# Side-chain swaps in an antibody Fv directed at a YCII-related protein

The starting design is an antibody Fv, a pair of heavy-chain and light-chain variable domains, and it has no well-defined position on its target, a YCII-related domain-containing protein from Alphaproteobacteria. All structures and binding outcomes described here are computed predictions, not measurements.

Target sequence: MAKFVLTFEDARQPNSPEAGQQQMSDYRDWLAGLGDMLVMRQLVSPQTRVVTDQGVRDAGPGGIMGFLKIEAENMEAAIAFAQQWPFLAMGTMRVAEAMDVPT

Starting design: VH: QVQLVQSGAEVKKPGSSVKVSCKASGYTFNDRRANWVRQAPGQGLEWMGRVNPDVDLDDYAEKFKKRVTITADKSTSTAYMELSSLRSEDTAVYYCARYKKGSPVLAYWGQGTLVTVSS VL: EIVLTQSPDFQSVTPKEKVTITCSANSAIKGYYWYQQKPDQSPKLWVHGTSTLESGVPSRFSGSGSGTDFTLTINSLEAEDAATYYCHHTQKIPLTFGGGTKVEIK

The predicted pose of the binder on its target:
């Protein structure tokens, strides 16, 4: 078993309370398949700021929307789960294996 | 080895509440992630709900949502299911079930607790 | 809600013969499992998905299927296989079970 970070990017924000409720319902259904695989989840506000040695700017469309940390057998298993994310038509998911870092 | 031991059988009157406990022992990987499933006499398995407080998720089947509360106590490695406003239809064996580590599958099951609701 | 429909409800089968149990979902699922339950016992996880057997499960058991239609097969029925079998899914809330298939020795 290894741990993976899944980041959600570029998804469109809902325009109404009803659309927002539907997106949350779809998200919860997707999470249902994880069981004990789910280690951490966090949604963030849609505004993303980009900081480089050239300064600070808004990311524009396609900021960071949130992330999961999951436990899965391997990268292929993590990707298979990410492929079922309901918002791939309007957003992007990055999948990366987590590594241990000395603290 | 993981074992789930549930509290003993209970006889209850309609309108009352029951709280069933489920203590985990062995190599426990997350004592706060519990599912509850019931089985009426001669009937099939019915999933009631689950909690995962580490990621702030509580999910209940719609028919139980207003009457069931599932909680856990990490210090005692014990999960609880409380069902209120009991009716005769709630007569069943109640099972606690826990995930296999890093998996969506319910691999560990308690022995079951018979709750009988009669007037 | 995903509804799992098992067939048949009941089978009485001569020893050493093949048992076939089907489970049909009203929408596609990928996280599905089979449980065995004997009288007065808790359910036991038996088969993961299409062919991964739980440790200790005899090789005469196999699972197959995809999408909405799934099959549990007992290639040559033994006396100890008399039980009720349930399909189950983890695709979305509520995490429902099939109605069960009781298998008896004839």
């Amino acid at each position: 078993m290894a741990k993976f970070v899944l980041t959600f990017e570029d998804a469109r924000q809902p325009n109404s309370p009803e659309a927002g409720q539907q997106q949350m319902s779809d998200y919860r259904d997707w999470l249902a398949g994880l069981g004990d695989m789910l280690v951490m989840r966090q949604l963030v506000s849609p505004q993303t700021r980009v900081v480089t040695d050239q300064g600070v700017r808004d990311a524009g469309p396609g900021g960071i929307m949130g992330f999961l940390k999951i436990e899965a057998e391997n990268m292929e298993a993590a990707i298979a789960f990410a492929q079922q994310w309901p918002f791939l038509a309007m957003g992007t998911m990055r999948v990366a294996e987590a590594m241990d870092v000395p603290t | 080895q993981v074992q789930l031991v549930q509290s003993g059988a209970e006889v209850k009157k309609p309108g009352s509440s029951v709280k069933v406990s489920c203590k985990a022992s062995g190599y426990t990987f997350n004592d706060r992630r519990a599912n509850w499933v019931r089985q009426a006499p001669g009937q099939g398995l019915e999933w009631m709900g689950r909690v995962n407080p580490d990621v702030d998720l509580d999910d209940y089947a719609e028919k139980f949502k207003k009457r069931v509360t599932i909680t856990a106590d990490k210090s005692t490695s014990t999960a609880y299911m409380e069902l209120s406003s009991l009716r005769s239809e709630d007569t069943a064996v109640y099972y606690c079930a826990r995930y296999k580590k890093g998996s969506p599958v319910l691999a560990y099951w308690g022995q079951g607790t018979l709750v009988t609701v009669s007037s | 809600e995903i509804v799992l429909t098992q067939s048949p409800d009941f089978q009485s089968v001569t020893p050493k013969e093949k048992v076939t149990i089907t489970c049909s979902a009203n929408s596609a699922i990928k996280g599905y499992y089979w449980y065995q339950q004997k009288p007065d016992q808790s359910p036991k996880l038996w088969v993961h998905g299409t062919s991964t057997l739980e440790s200790g499960v005899p090789s005469r058991f196999s699972g197959s299927g995809s999408g909405t239609d799934f099959t549990l097969t007992i290639n040559s029925l033994e006396a100890e296989d008399a039980a009720t079998y349930y399909c189950h899914h983890t695709q979305k809330i509520p995490l429902t079970f099939g109605g069960g298939t009781k298998v008896e020795i004839k």

Residues are numbered sequentially along each chain, not by an antibody scheme. Each mutant is built from, and compared with, the best design so far.

## Heavy-chain R to I at position 33

This swap in CDR-H1 replaces an arginine whose contacts cannot be assigned in the unsettled starting complex. The mutant is expected to bind about as well as the start. Exchanging the charge for a branched hydrocarbon leaves the placement just as uncertain, and the arginine stays.

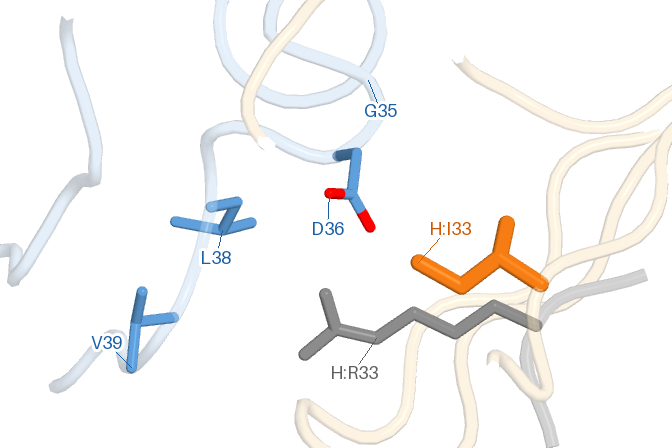
Heavy-chain R to I at position 33, with the old side chain in gray, the new one in orange, and target G35, D36, L38 and V39 in blue. Here and below, any dashes link polar atoms that lie close in one sampled model; some don't hold up in repeat predictions, and the text doesn't count them.

## Light-chain L to W at position 95

Light-chain L95, in CDR-L3, likewise has no assignable partner. With tryptophan in its place, the mutant is expected to be a stronger binder and becomes the best design so far. The Fv now takes a defined position, with the tryptophan resting against A32 in a target helix. Alanine's small side chain leaves the helix surface accessible, and a broad indole ring probably covers it better than leucine can.

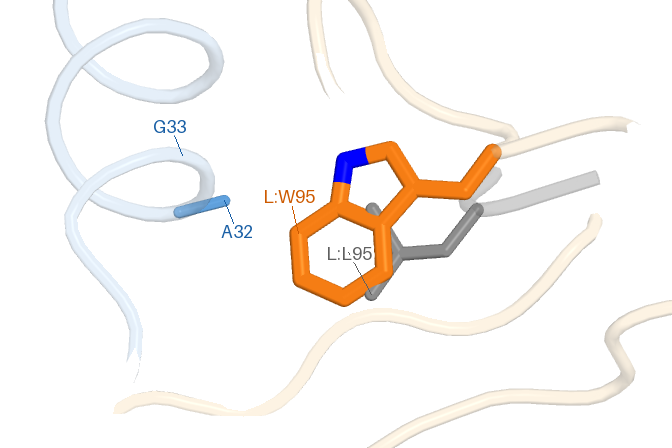
Light-chain L to W at position 95, with target A32 and G33.

## Heavy-chain D to Y at position 56 and G to S at position 102

Before these swaps, the backbone of heavy-chain D56 (CDR-H2) hydrogen-bonds to target R41, and that of heavy-chain G102 (CDR-H3) to target D36. The double mutant is expected to be a much weaker binder and is set aside. It can no longer be placed reliably. Losing a negative charge near arginine, or glycine's freedom to adopt unusual backbone angles, could be responsible, but the two effects cannot be separated.

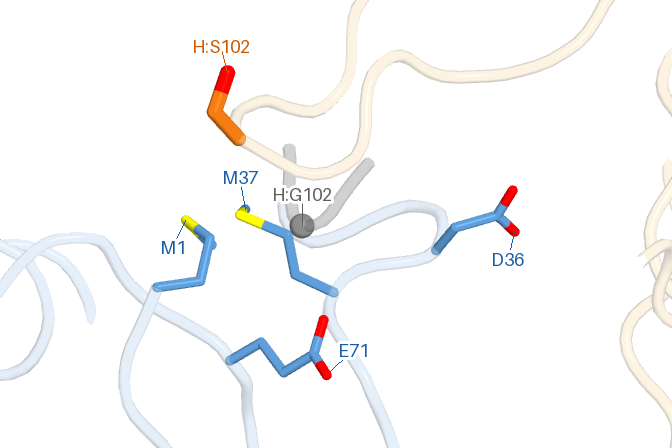
Heavy-chain G to S at position 102, with target M1, D36, M37 and E71.

## Light-chain K to Q at position 92

Glutamine replaces a CDR-L3 lysine that lies against target D29. A weaker binder is expected, so the lysine is retained. The complex loses its defined arrangement, which suggests that a positive charge beside this aspartate helps orient the Fv, even without a modelled salt bridge.

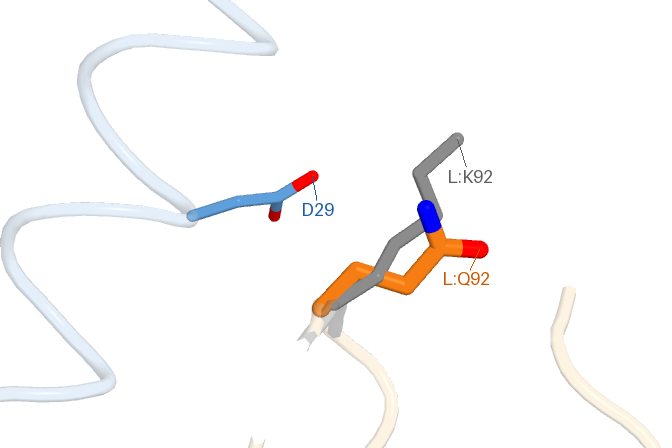
Light-chain K to Q at position 92, with target D29.

## Heavy-chain N to D at position 52 and light-chain K to R at position 30

Heavy-chain N52 (CDR-H2) only grazes target G35 and L38, while light-chain K30 (CDR-L1) leans on target Q84. Together the swaps are expected to give a stronger binder, and both are carried forward. The aspartate merely brushes G35, whereas the arginine keeps the packing on Q84 and adds a hydrogen bond. Arginine's reach and multiple hydrogen-bond donors offer a plausible explanation, although neither swap is tested alone.

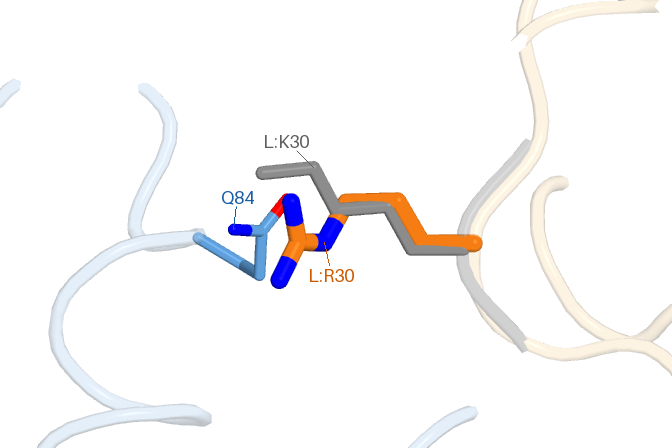
Light-chain K to R at position 30, with target Q84.

## Light-chain T to H at position 90

Light-chain T90, in CDR-L3, makes glancing contact with target G33. The histidine mutant is expected to be a stronger binder and takes over as the best design so far. Its ring reaches target D29 as well as G33, but both contacts are too light to explain the gain. It may instead support the shape of CDR-L3.

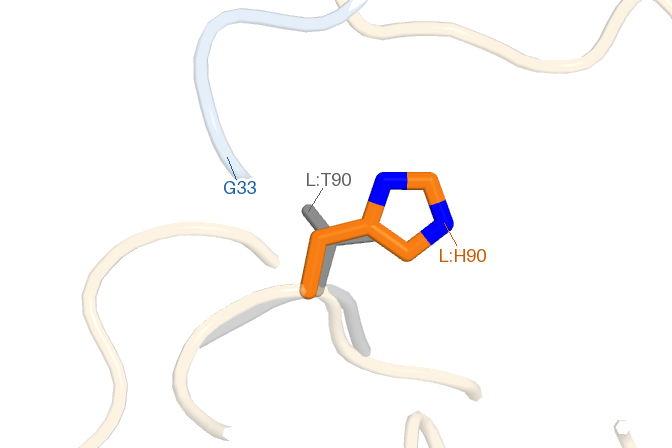
Light-chain T to H at position 90, with target G33.

## Heavy-chain D to E at position 58

This swap lengthens an acidic CDR-H2 side chain that has no consistent target partner. Predicted binding is essentially unchanged, and the swap is not kept. The glutamate finds no partner either. Elsewhere, heavy-chain F29 gains packing against target D36 and heavy-chain V55 against target R41, showing that added contacts need not improve a design.

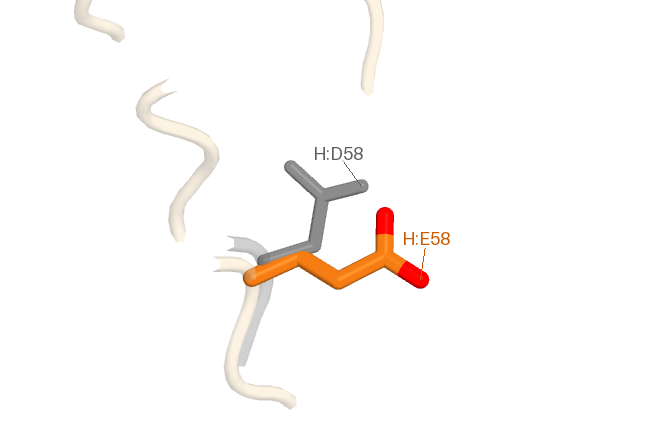
Heavy-chain D to E at position 58, with no target residue near enough to draw.

## Heavy-chain K to A at position 100

Alanine truncates a CDR-H3 lysine that only skims target D36. The mutant is expected to be neither a stronger nor a weaker binder, and the lysine stays. The faint contact persists, while neighbouring heavy-chain K101 loses its salt bridge to target E71. Neither the long side chain at position 100 nor that ion pair therefore seems essential.

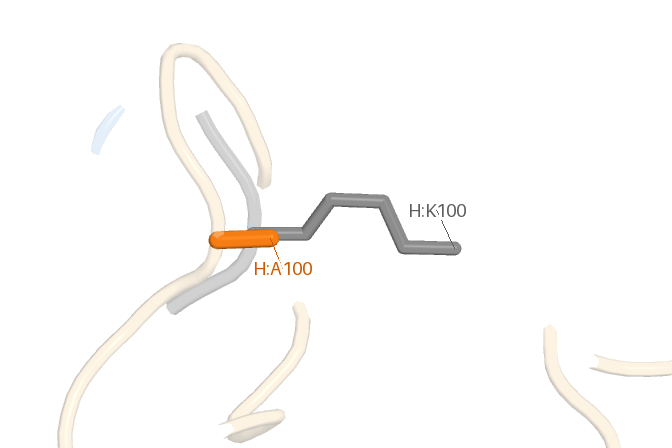
Heavy-chain K to A at position 100, with no target residue close enough to show.

## Heavy-chain R to K at position 33

In the best design so far, heavy-chain R33 packs against target D36, forms a salt bridge with it and hydrogen-bonds to the backbone of target L38. Lysine is expected to give a comparable binder and is not adopted. It preserves the packing and the hydrogen bond but lacks the salt bridge, while heavy-chain V55 gains packing against target R41. The salt bridge may contribute little, or the new contact may offset its loss.

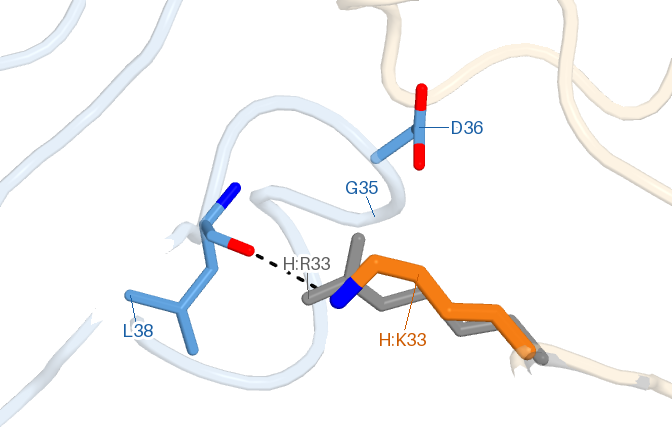
Heavy-chain R to K at position 33, with target G35, D36 and L38.

## Heavy-chain A to K at position 107 and light-chain W to L at position 95

Heavy-chain A107 (CDR-H3) has no lasting contact with the target, whereas light-chain W95 covers target A32. This mutant is expected to be a far weaker binder, and both swaps are dropped. Neither new residue engages the target consistently. Losing the ring is a likely cause, given its earlier benefit as a single swap, though the added lysine may also do harm.

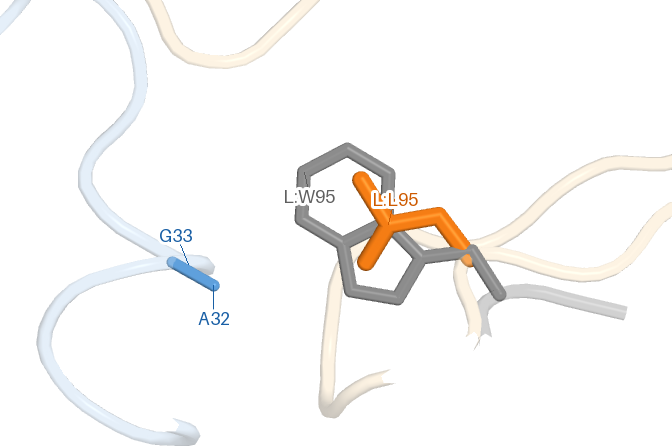
Light-chain W to L at position 95, with target A32 and G33.

## Light-chain I to Y at position 93

Light-chain I93, in CDR-L3, sits against target A32 and hydrogen-bonds through its backbone to target D29. With tyrosine here, a much weaker binder is expected, and isoleucine is retained. Both contacts survive, so they do not account for the loss. One possibility is that a large, rigid ring fits poorly between the loop and the target helix.

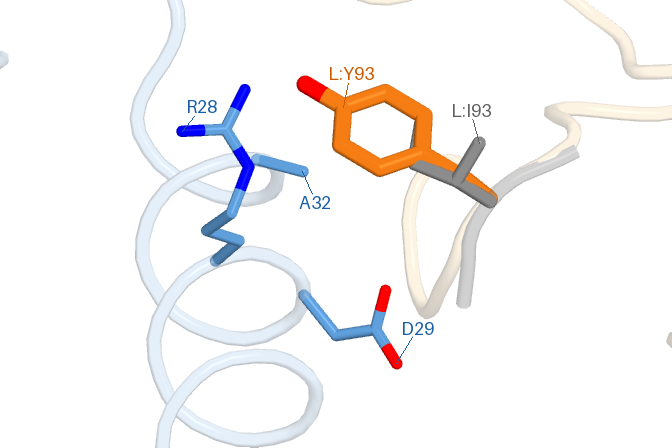
Light-chain I to Y at position 93, with target R28, D29 and A32.

## Heavy-chain D to E at position 58 and light-chain I to L at position 93

These swaps alter heavy-chain D58, which lacks a regular partner, and light-chain I93, which contacts target D29 and A32. The mutant is expected to bind about as well as the best design so far, which stays in place. Leucine reproduces both isoleucine contacts, and the glutamate makes a backbone hydrogen bond to target R28. An aliphatic side chain of the same size thus appears acceptable at position 93, at least in this pairing.

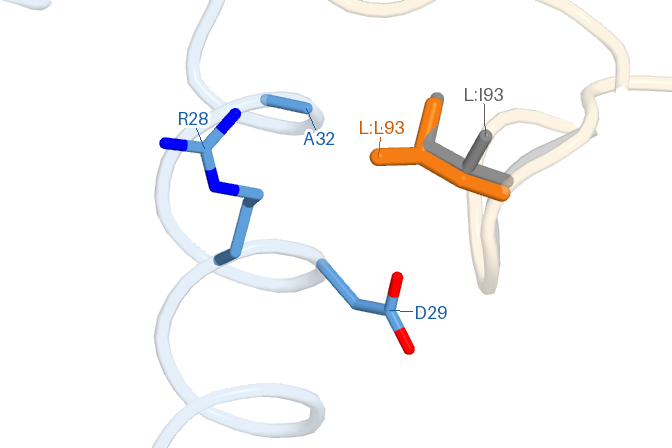
Light-chain I to L at position 93, with target R28, D29 and A32.

## Light-chain G to N at position 31

Asparagine replaces a CDR-L1 glycine that makes no sustained contact with the target. No appreciable change in binding is expected, and the glycine remains. The asparagine also stays out of the interface, so there seems to be room for its amide but nothing for it to gain.

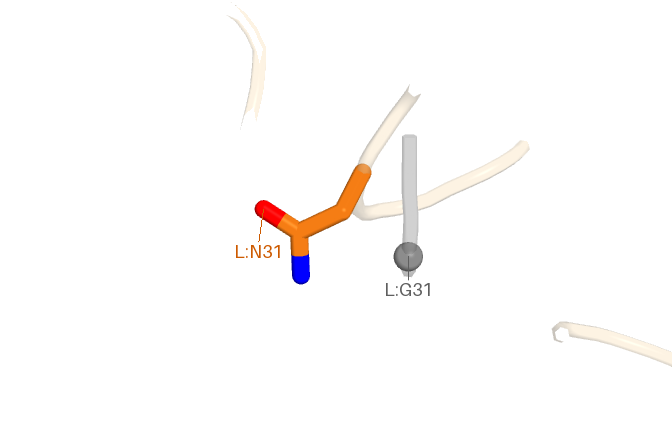
Light-chain G to N at position 31, with no target residue near enough to appear.

## Heavy-chain Y to R at position 99

Heavy-chain Y99, in CDR-H3, lies against G35 and D36 of a target loop. The arginine mutant is expected to be a much weaker binder and is discarded. It has no dependable placement, although a positive charge might seem suited to D36. Glycine leaves the target backbone exposed, and a flat aromatic ring probably fits that surface better than a flexible, charged chain.

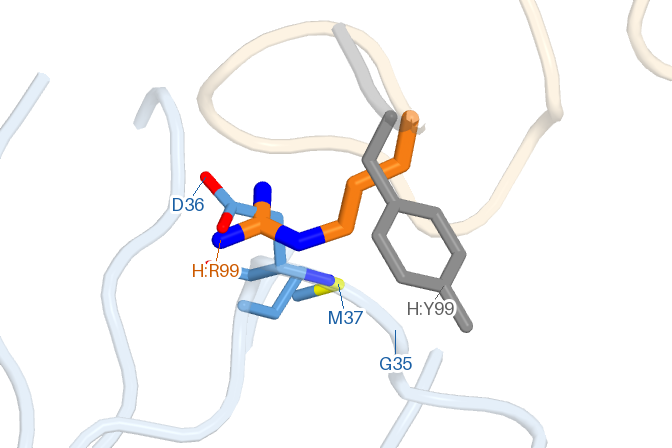
Heavy-chain Y to R at position 99, laid onto the earlier design's pose, with target G35, D36 and M37.

## Heavy-chain S to R at position 103 and light-chain I to F at position 93

Heavy-chain S103 (CDR-H3) shares a backbone-to-backbone hydrogen bond with target D36, and light-chain I93 meets target D29 and A32. Enlarging both is expected to produce a far weaker binder, and neither swap is kept. The position of the Fv becomes uncertain. Phenylalanine may fit poorly, as tyrosine appears to at the same site, but arginine could equally disrupt the close approach of CDR-H3.

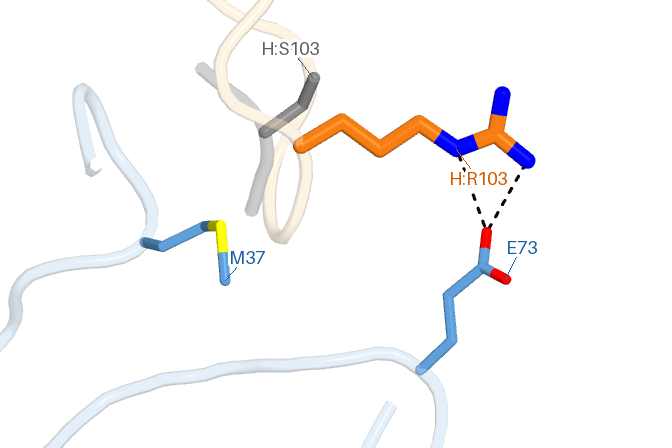
Heavy-chain S to R at position 103, with target M37 and E73.

## The combined swaps and the target's preferences

The best design overall carries heavy-chain N to D at position 52 and three light-chain swaps: K to R at position 30, T to H at position 90 and L to W at position 95. It is expected to be a much stronger binder than the start, although confidence in its modelled interface is only moderate.

Final design: VH: QVQLVQSGAEVKKPGSSVKVSCKASGYTFNDRRANWVRQAPGQGLEWMGRVDPDVDLDDYAEKFKKRVTITADKSTSTAYMELSSLRSEDTAVYYCARYKKGSPVLAYWGQGTLVTVSS VL: EIVLTQSPDFQSVTPKEKVTITCSANSAIRGYYWYQQKPDQSPKLWVHGTSTLESGVPSRFSGSGSGTDFTLTINSLEAEDAATYYCHHHQKIPWTFGGGTKVEIK

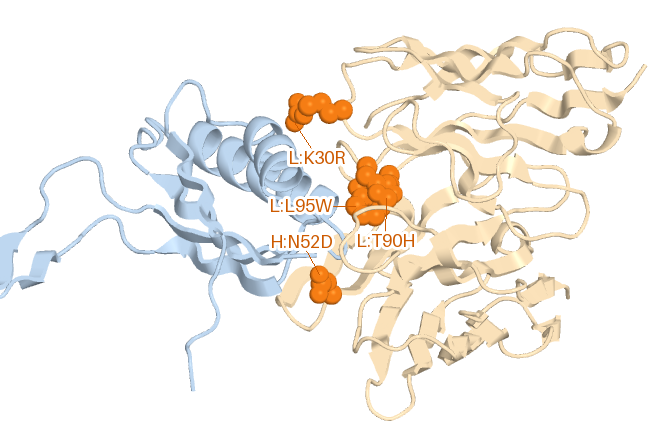
The whole final complex, with the target in pale blue, the binder in pale orange and side chains that differ from the start as orange spheres.

The predictions favor a binder that covers the target helix around D29 and A32 with CDR-L3. On the light chain, this means a broad ring at W95, a medium-sized aliphatic residue at position 93, a positive charge at K92 and histidine over threonine at position 90. Light-chain R30 also packs against target Q84, though its hydrogen bond is absent from the final model and its benefit is seen only alongside heavy-chain D52.

The heavy chain holds the adjoining target loop and strand. Here the predictions favor aromatic Y99 against target G35 and D36, with either arginine or lysine at heavy-chain position 33 reaching the backbone of target L38. They also support preserving the small heavy-chain residues G102 and S103, whose backbones bond to target D36, and heavy-chain D56 beside target R41, although that evidence comes from paired swaps.

The changes to avoid are an aromatic ring at light-chain position 93, loss of light-chain W95 or of the charge on light-chain K92, and arginine in place of heavy-chain Y99. The swaps tried at heavy-chain positions 58 and 100 and light-chain position 31 are tolerated but bring no predicted gain.